Side-chain swaps in an antibody Fv against a DUF177 protein

The target was a DUF177 domain-containing protein from Actinomycetota, or possibly one domain of it: MILDTKVKSTDLTQYNDSTVIKRNGYIPINYGNNFIDENDEVKLSSELELKDGLLSVDIKIDFTYKRSCVRCLNLSNNSEINELSSKVNIYEENDFELSHDDEYFDLEPIISEMIIDKMQNNFICNVECKGLCTNCGINLTKKSCNCEEKNLKESPFSSLSQLDL

The starting binder was an antibody Fv: VH: EVQLVESGGGLVQPGGSLRLSCAASGFRLRIYFMHWVRQAPGKGLEWVASIYPRYDDTYYADSVKGRFTISADTSKNTAYLQMNSLRAEDTAVYYCARGLRGPGGYLSGGMAYWGQGTLVTVSS VL: DIQMTQSPSSLSASVGDRVTITCRASQSIGSYLAWYQQKPGKAPKLLIYSASSLQSGVPSRFSGSRSGTDFTLTISSLQPEDFATYYCQQNFDGGNPLTFGQGTKVEIK

Modelled complex:
């Protein structure tokens, strides 16, 4: 089930200008060597308050993501929690695309930022990871080959531009 | 409404340089993946480069690494493709495109908005 | 590198026909696949994202599905405006080439 990130704007005007939501679902995010698997759920809890044209947003997310070792490409799970409090002027252009004109406040831009903020770039599964053979491409953490190990090359994914931090 | 307008295409000699621009409106470029995709005459689509401007994370096709540089100027809401050491096989229509939804959009949803394209011809 | 093998390379069909185009990934890409339509002289248009999600404004006769590494675009009842070339694209890994299929040209009989 896709994560529902939308809050009806009238819920804020009908309930003392605040509302609380708790939802679970899948959100398709991938960034560098990291991604949310379609079977992993993101748990969302949020409180929103609208006052004087400022939308106050408190968000907590709890999620699991897959990360690929930059040397051997083996996948592993990593679980993270992130929390954010922000005030957004919905009468001005903003980074989260929230507007006073919207029928729904969509939190996806904020949630996406919170997820990728926690995704580990340049993950190496262990300091002694042998990676892929530079000659034949065999995963040296699983098998051995006849090739010379001195020229072990980092995963093709290790050249992802997020390494340009 | 979302709009993307490419400019800067033209005729250039092999080994020359061009800079393409993609002027964006209707959204804040800073928080979207932006892409360059090219199409040689009579050929299919080929991804060239991508950027996430907030973190200045850049990605390149192997065919252009070391020759092309994608960049963004968030104050002008504009993405760029600097093309150096141009070759005949770089001849194509160059499109800029925006990913679908927020920071993960291009990686999760595809390229939802496209410009009209700008022609680059590399010929003696 | 992830390769996308698209088939057929071209097809002819009549208005009203059910049309199926397939795309196979060389490795698992989950649901990170998009379908595009391109008419001559125009930019591509996104039809389907995340393998099966219909982009806003796209007619409901278009649908996408996945079985393992096989992906299918279906047009349930072909219309005259559906004459175009269709591309799949994997977007599983943002750092290696985002790979388009070679395209399928759909011609109206």
């Amino acid at each position: 089930m896709i994560l529902d990130t939308k809050v009806k704007s009238t819920d804020l005007t009908q309930y003392n200008d605040s509302t609380v939501i708790k939802r679970n679902g899948y959100i398709p995010i991938n960034y560098g060597n990291n991604f949310i698997d379609e079977n992993d759920e993101v748990k969302l809890s949020s409180e929103l308050e609208l006052k004087d044209g400022l939308l106050s947003v408190d968000i907590k997310i709890d999620f699991t993501y897959k990360r690929s070792c930059v040397r051997c490409l083996n996948l592993s799970n990593n679980s993270e929690i992130n929390e954010l409090s922000s005030k957004v002027n919905i009468y001005e252009e903003n980074d989260f695309e929230l507007s006073h004109d919207d029928e729904y406040f969509d939190l996806e831009p904020i949630i996406s930022e919170m997820i990728i903020d926690k995704m580990q770039n340049n993950f190496i599964c262990n300091v002694e990871c042998k990676g892929l053979c530079t000659n034949c491409g065999i995963n040296l953490t699983k098998k051995s080959c006849n090739c010379e190990e001195k020229n072990l090359k980092e995963s093709p994914f290790s050249s992802l531009s997020q390494l340009d931090l | 409404e979302v709009q993307l307008v490419e400019s800067g295409g033209g005729l250039v000699q092999p080994g020359g340089s061009l800079r393409l621009s993609c002027a964006a409106s209707g959204f804040r470029l800073r928080i979207y993946f932006m892409h360059w995709v090219r199409q040689a005459p009579g050929k299919g689509l080929e991804w060239v480069a991508s950027i996430y401007p907030r973190y200045d994370d850049t990605y390149y096709a192997d065919s252009v690494k070391g020759r092309f540089t994608i960049s963004a100027d968030t104050s002008k809401n504009t993405a760029y493709l600097q093309m150096n050491s141009l070759r005949a096989e770089d001849t194509a229509v160059y499109y800029c495109a925006r990913g679908l939804r927020g920071p993960g959009g291009y990686l999760s949803g595809g390229m939802a908005y496209w410009g009209q394209g700008t022609l680059v011809t590399v010929s003696s | 590198d992830i390769q996308m093998t698209q088939s057929p390379s071209s097809l002819s069909a009549s208005v009203g026909d059910r049309v199926t185009i397939t795309c196979r990934a060389s490795q698992s890409i989950g649901s990170y696949l998009a379908w595009y339509q391109q008419k001559p002289g125009k930019a591509p248009k996104l039809l389907i994202y995340s393998a099966s999600s219909l982009q806003s404004g796209v007619p409901s006769r278009f649908s996408g599905s996945r079985s393992g590494t096989d992906f299918t675009l279906t047009i349930s009842s072909l219309q005259p405006e559906d004459f175009a070339t269709y591309y799949c694209q994997q977007n599983f890994d943002g750092g290696n080439p985002l790979t388009f299929g070679q395209g399928t040209k759909v011609e109206i009989k």

The site had two main parts. A target stretch from Pro28 to Glu38, including the aromatic Tyr31 and Phe35, met both antibody chains. An acidic surface, with Asp95 and Glu97 in a loop and Glu108, Glu113 and Asp117 in a helical segment, faced VH.

Binder residues are marked VH or VL, and numbering is sequential along each chain rather than by an antibody scheme. Every structure and binding outcome here was computed, and none was measured.

1. VL Y32L was read as a probable large loss in predicted affinity. In the starting design, this CDR-L1 tyrosine lay against target Pro28, Ile29, Asn30 and Phe35 and hydrogen-bonded to the backbone of Ile29 and Ile36. With leucine, the binder could not be placed reliably, suggesting that it depended on the broad ring in this setting. The start remained the working design.

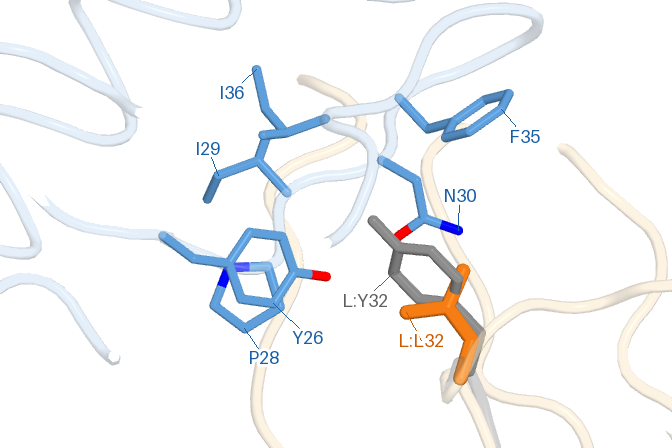
VL Y32L is overlaid on the earlier pose near target Pro28, Ile29, Asn30 and Phe35, with the old side chain gray, the new one orange and target residues blue. Each close-up shows one of several predicted models, with close polar atoms joined by dashes; the discussion ignores those that don't recur across predictions.

2. Carrying VH D57K, the modelled complex appeared far less stable than with the working design. The CDR-H2 aspartate had touched and hydrogen-bonded to target Tyr31, whereas the lysine candidate had no dependable pose. A longer, positive side chain that cannot accept a hydrogen bond probably fitted this spot poorly. The swap was dropped.

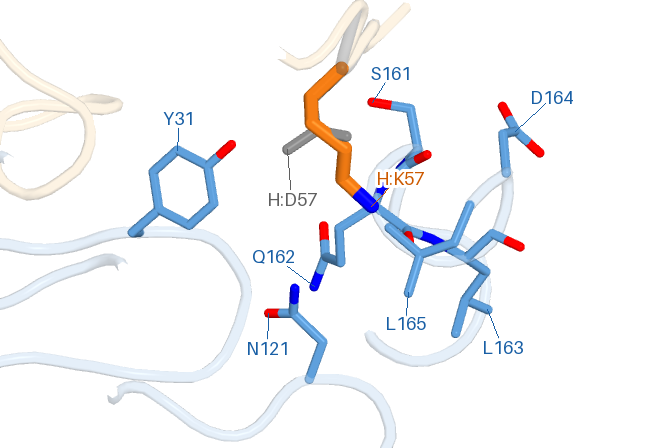
VH D57K is overlaid on the earlier pose near target Tyr31 and Asn121.

3. Once the binder acquired VH Y32R, the complex was expected to be much less stable. The CDR-H1 tyrosine had rested on target Glu97 and hydrogen-bonded to it. Arginine might seem a natural partner for glutamate, but no trustworthy pose emerged, so the contacts left the cause unclear. The tyrosine stayed.

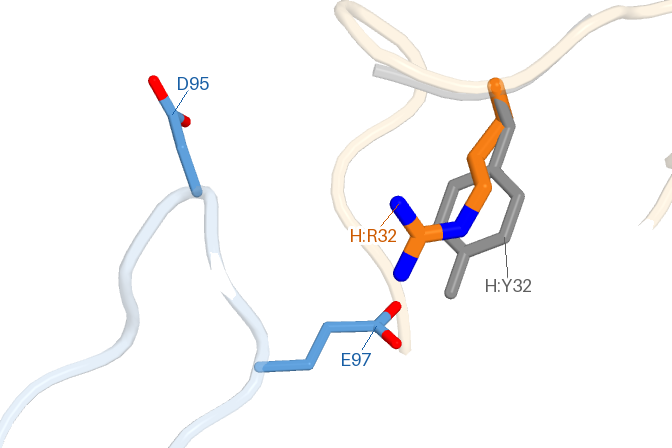
VH Y32R is overlaid on the earlier pose beside target Asp95 and Glu97.

4. For VL G30Y, the predicted outcome was a gain of affinity. Glycine at this CDR-L1 position had made no lasting contact, while tyrosine reached target Phe35 and Asp37. The ring probably helped by covering surface that glycine left open, including an aromatic partner. This candidate became the working design.

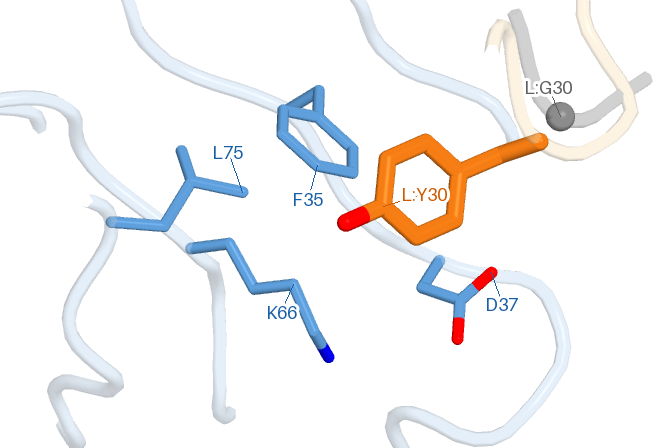
VL G30Y is shown with target Phe35, Asp37 and Leu75.

5. Predicted affinity following VL Y32L, now alongside VL Tyr30, turned out essentially unchanged. Leucine still touched target Asn30 and Phe35 but gave up Pro28, Ile29 and both backbone hydrogen bonds. The binder shifted, gaining a hydrogen bond from VH Asp57 to target Asn121 and losing the salt bridge from VL Arg66 to target Glu38. The contrast with the first candidate suggested that VL Tyr30 made the neighbouring ring less critical. The swap was not kept.

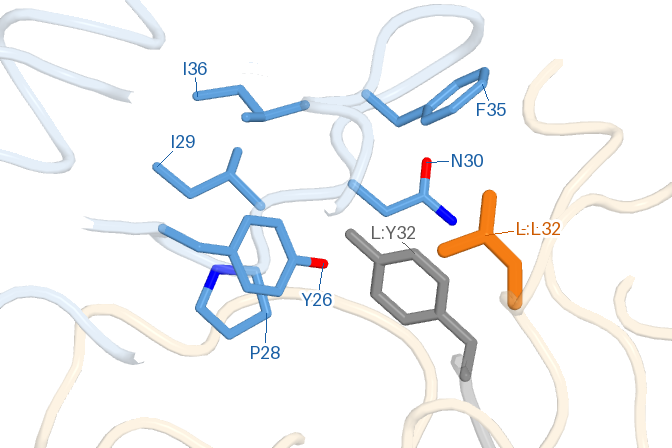
VL Y32L is shown with target Pro28, Ile29, Asn30 and Phe35.

6. Under VH F33I, computed affinity hardly moved. The CDR-H1 phenylalanine had leaned on target Tyr31, while isoleucine found no consistent partner. As the pose adjusted, VL Ser31 settled against target Glu38 and VH Arg101 left target Pro109. The ring's contact seemed dispensable here, but the working design stayed as it was.

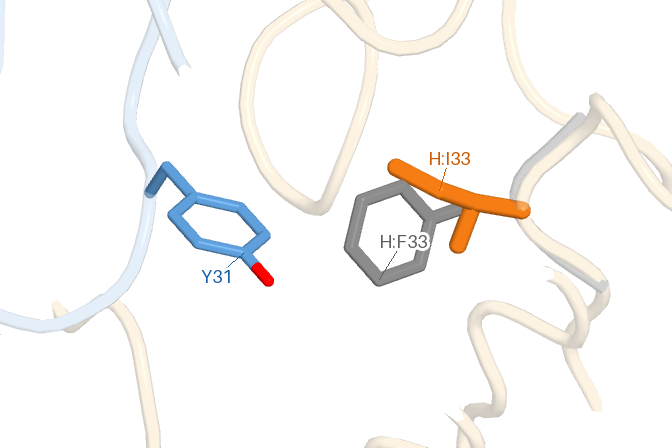
VH F33I is shown beside target Tyr31.

7. VH Y55R was read as a probable gain in predicted affinity. The CDR-H2 tyrosine had hydrogen-bonded to target Glu113. Arginine formed salt bridges with both Glu113 and Asp117 and lay against Ile116, while VH Tyr106 gained contact with target Glu108. A long, positive side chain plausibly suited two acids one helical turn apart. The swap joined VL G30Y in the working design.

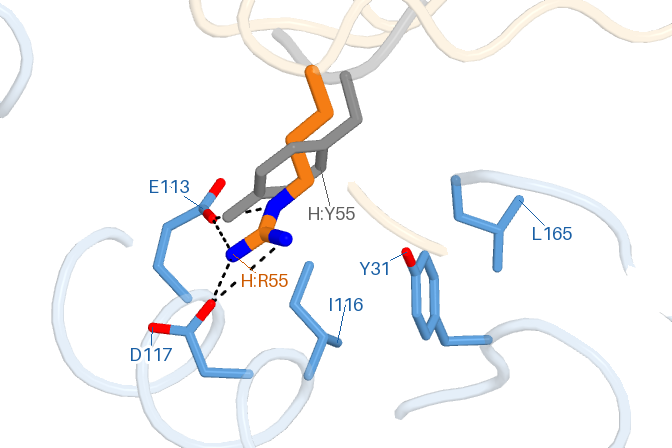
VH Y55R is shown with target Glu113, Ile116 and Asp117.

8. With VH Y32N, the modelled complex appeared about as stable as before. Asparagine only grazed target Glu97, giving up the tyrosine's packing and hydrogen bond. That interaction therefore seemed to matter little, and the earlier result with VH Y32R more likely reflected trouble accommodating arginine, although the two backgrounds differed. The swap was set aside.

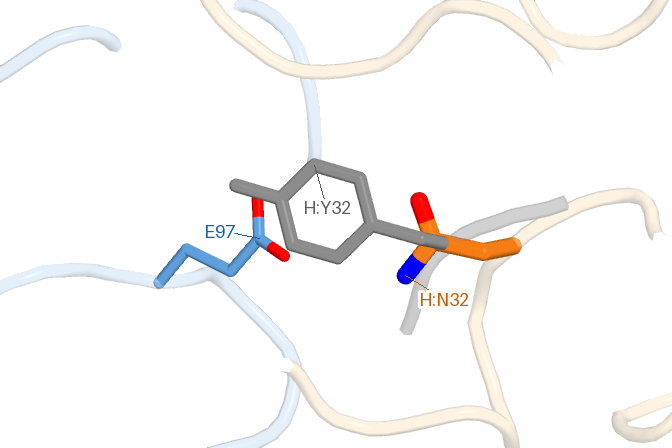
VH Y32N is shown beside target Glu97.

9. With the binder given VL Y30F, the complex was expected to be about equally stable. Phenylalanine met target Phe35, Asp37 and Leu75, just as tyrosine did in the working design. This pointed to the ring, rather than its hydroxyl, as the useful feature. VL Tyr30 was retained.

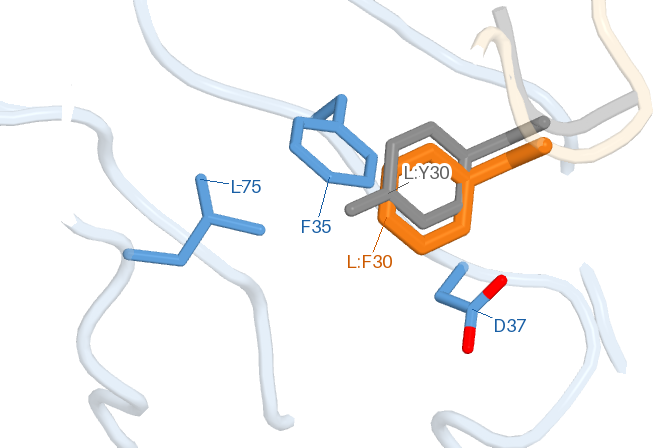
VL Y30F is shown with target Phe35, Asp37 and Leu75.

10. For VH G102H, the prediction was no real change in affinity. The CDR-H3 glycine had only brushed target Glu108, and histidine sat against Pro109 in a shifted pose. Some contacts formed elsewhere, but VH Tyr106 lost its contact with target Glu108. The added bulk apparently rearranged the interface without net benefit, and glycine stayed.

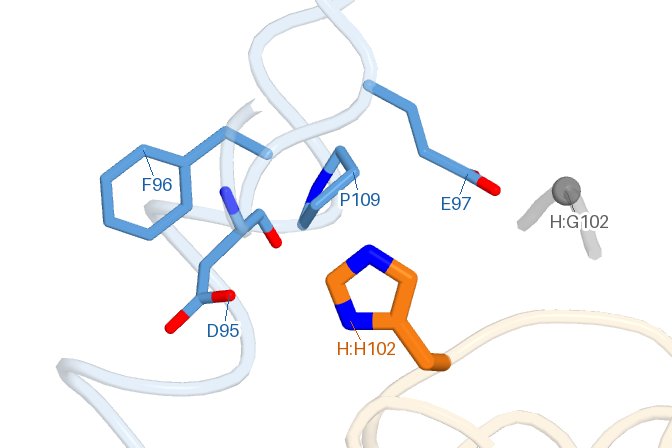
VH G102H is shown near target Glu97 and Pro109, with the earlier binder overlaid on the new pose.

11. Predicted affinity following VL Y32F turned out higher. Phenylalanine kept the packing against target Ile29, Asn30 and Phe35, while the Pro28 contact and both backbone hydrogen bonds disappeared. The binder shifted, bringing VH Phe33 and VH Tyr52 onto target Tyr31 and letting VH Arg55 hydrogen-bond to the backbone of target Glu113. Removing the hydroxyl while keeping the ring may have let VH seat better. This candidate became the working design.

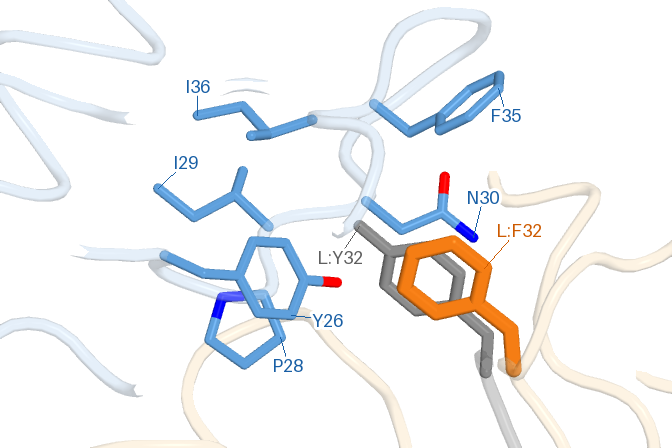
VL Y32F is shown with target Ile29, Asn30, Phe35 and Ile36.

12. Under VH R55H, computed affinity moved downward. Arginine had bridged target Glu113 and Asp117, bonded to the Glu113 backbone and touched Tyr31 and Ile116. Histidine managed only a hydrogen bond to Glu113, probably because it is shorter and mostly uncharged. Arginine stayed.

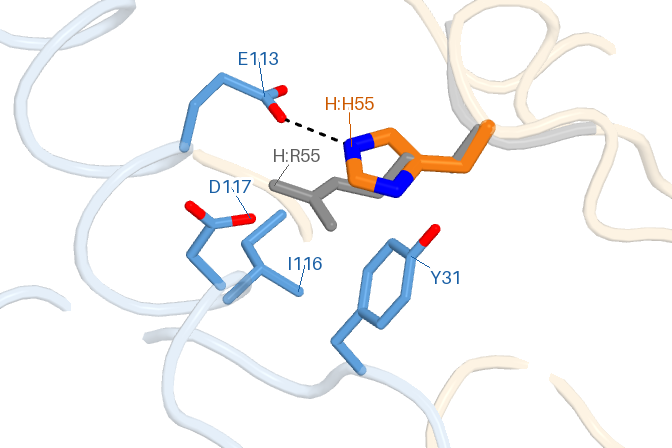
VH R55H is shown with target Tyr31, Glu113, Ile116 and Asp117.

13. VH I31L was read as probably making no real difference to predicted affinity. In CDR-H1, leucine kept isoleucine's contacts with target Asp95 and Glu97 but lost Pro109. VH Arg101 switched its salt bridge from target Glu108 to Glu97, VH Tyr106 reached target Ile116, and VH Phe33 and VH Tyr52 left target Tyr31. These exchanges may have cancelled out, and the swap was not adopted.

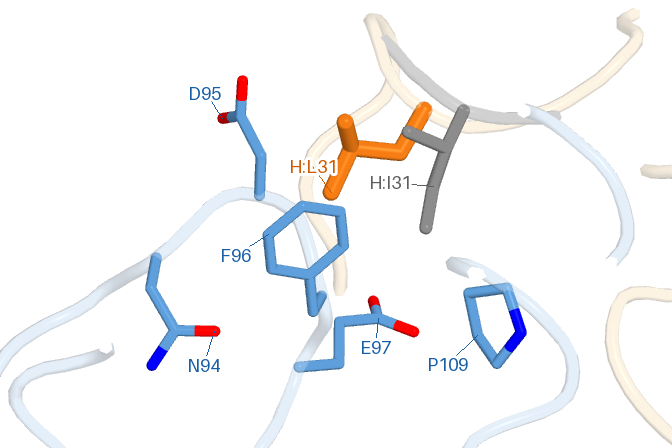
VH I31L is shown with target Asp95, Glu97 and Pro109.

14. Carrying VH R55Y, the modelled complex appeared less stable than with the working design. The pose shifted, and the restored tyrosine touched only target Ile116, without arginine's salt bridges to Glu113 and Asp117. Together with the histidine result, this suggested that charge and reach mattered more here than a ring. Arginine was kept.

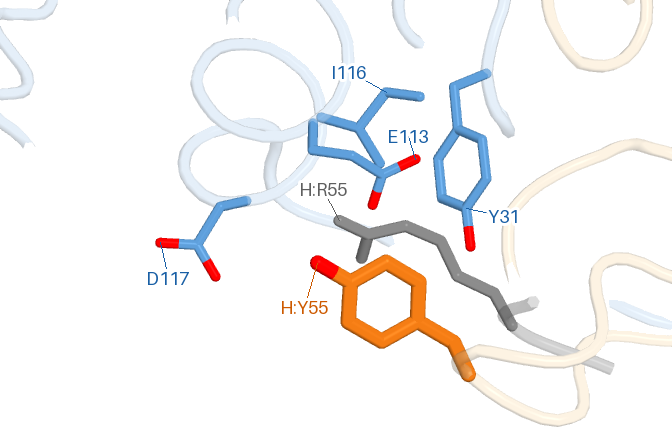
VH R55Y is shown with target Tyr31, Glu113, Ile116 and Asp117.

The best design overall combined VL G30Y, VH Y55R and VL Y32F: VH: EVQLVESGGGLVQPGGSLRLSCAASGFRLRIYFMHWVRQAPGKGLEWVASIYPRRDDTYYADSVKGRFTISADTSKNTAYLQMNSLRAEDTAVYYCARGLRGPGGYLSGGMAYWGQGTLVTVSS VL: DIQMTQSPSSLSASVGDRVTITCRASQSIYSFLAWYQQKPGKAPKLLIYSASSLQSGVPSRFSGSRSGTDFTLTISSLQPEDFATYYCQQNFDGGNPLTFGQGTKVEIK

It was predicted to bind far better than the start, and its interface was modelled with confidence.

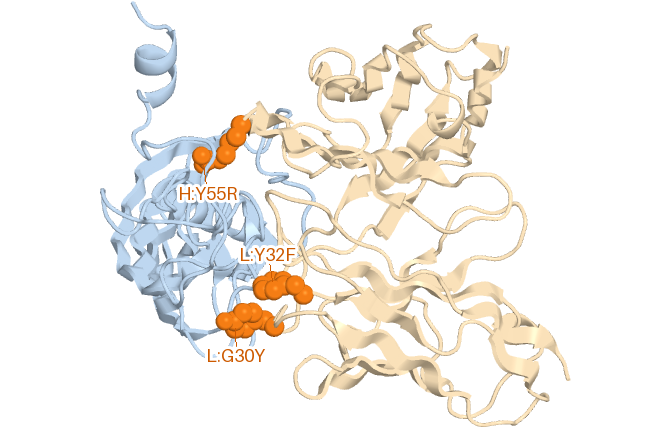
The whole final complex is shown with the target pale blue, the binder pale orange and the side chains that differ from the start as orange spheres.

Taken together, the predictions favored aromatic rings at VL positions 30 and 32, both against target Phe35. Tyrosine and phenylalanine served about equally at VL 30, whereas phenylalanine did best at VL 32. Facing the acidic helix, they favored arginine at VH 55, where it could reach both target Glu113 and Asp117. Beside target Tyr31, they strongly preferred aspartate to lysine at VH 57. Arginines at VH 28, 30, 54 and 101 also paired with target acids, although no swap tested them.

VH 31, 32, 33 and 102 each tolerated a replacement without predicted gain, so a visible contact was not always an important one. The predictions argued against histidine or tyrosine at VH 55, and against leucine at VL 32 when VL 30 lacked a ring. They also argued against adding positive charge simply because the target was acidic, since lysine at VH 57 and arginine at VH 32 both brought large predicted losses.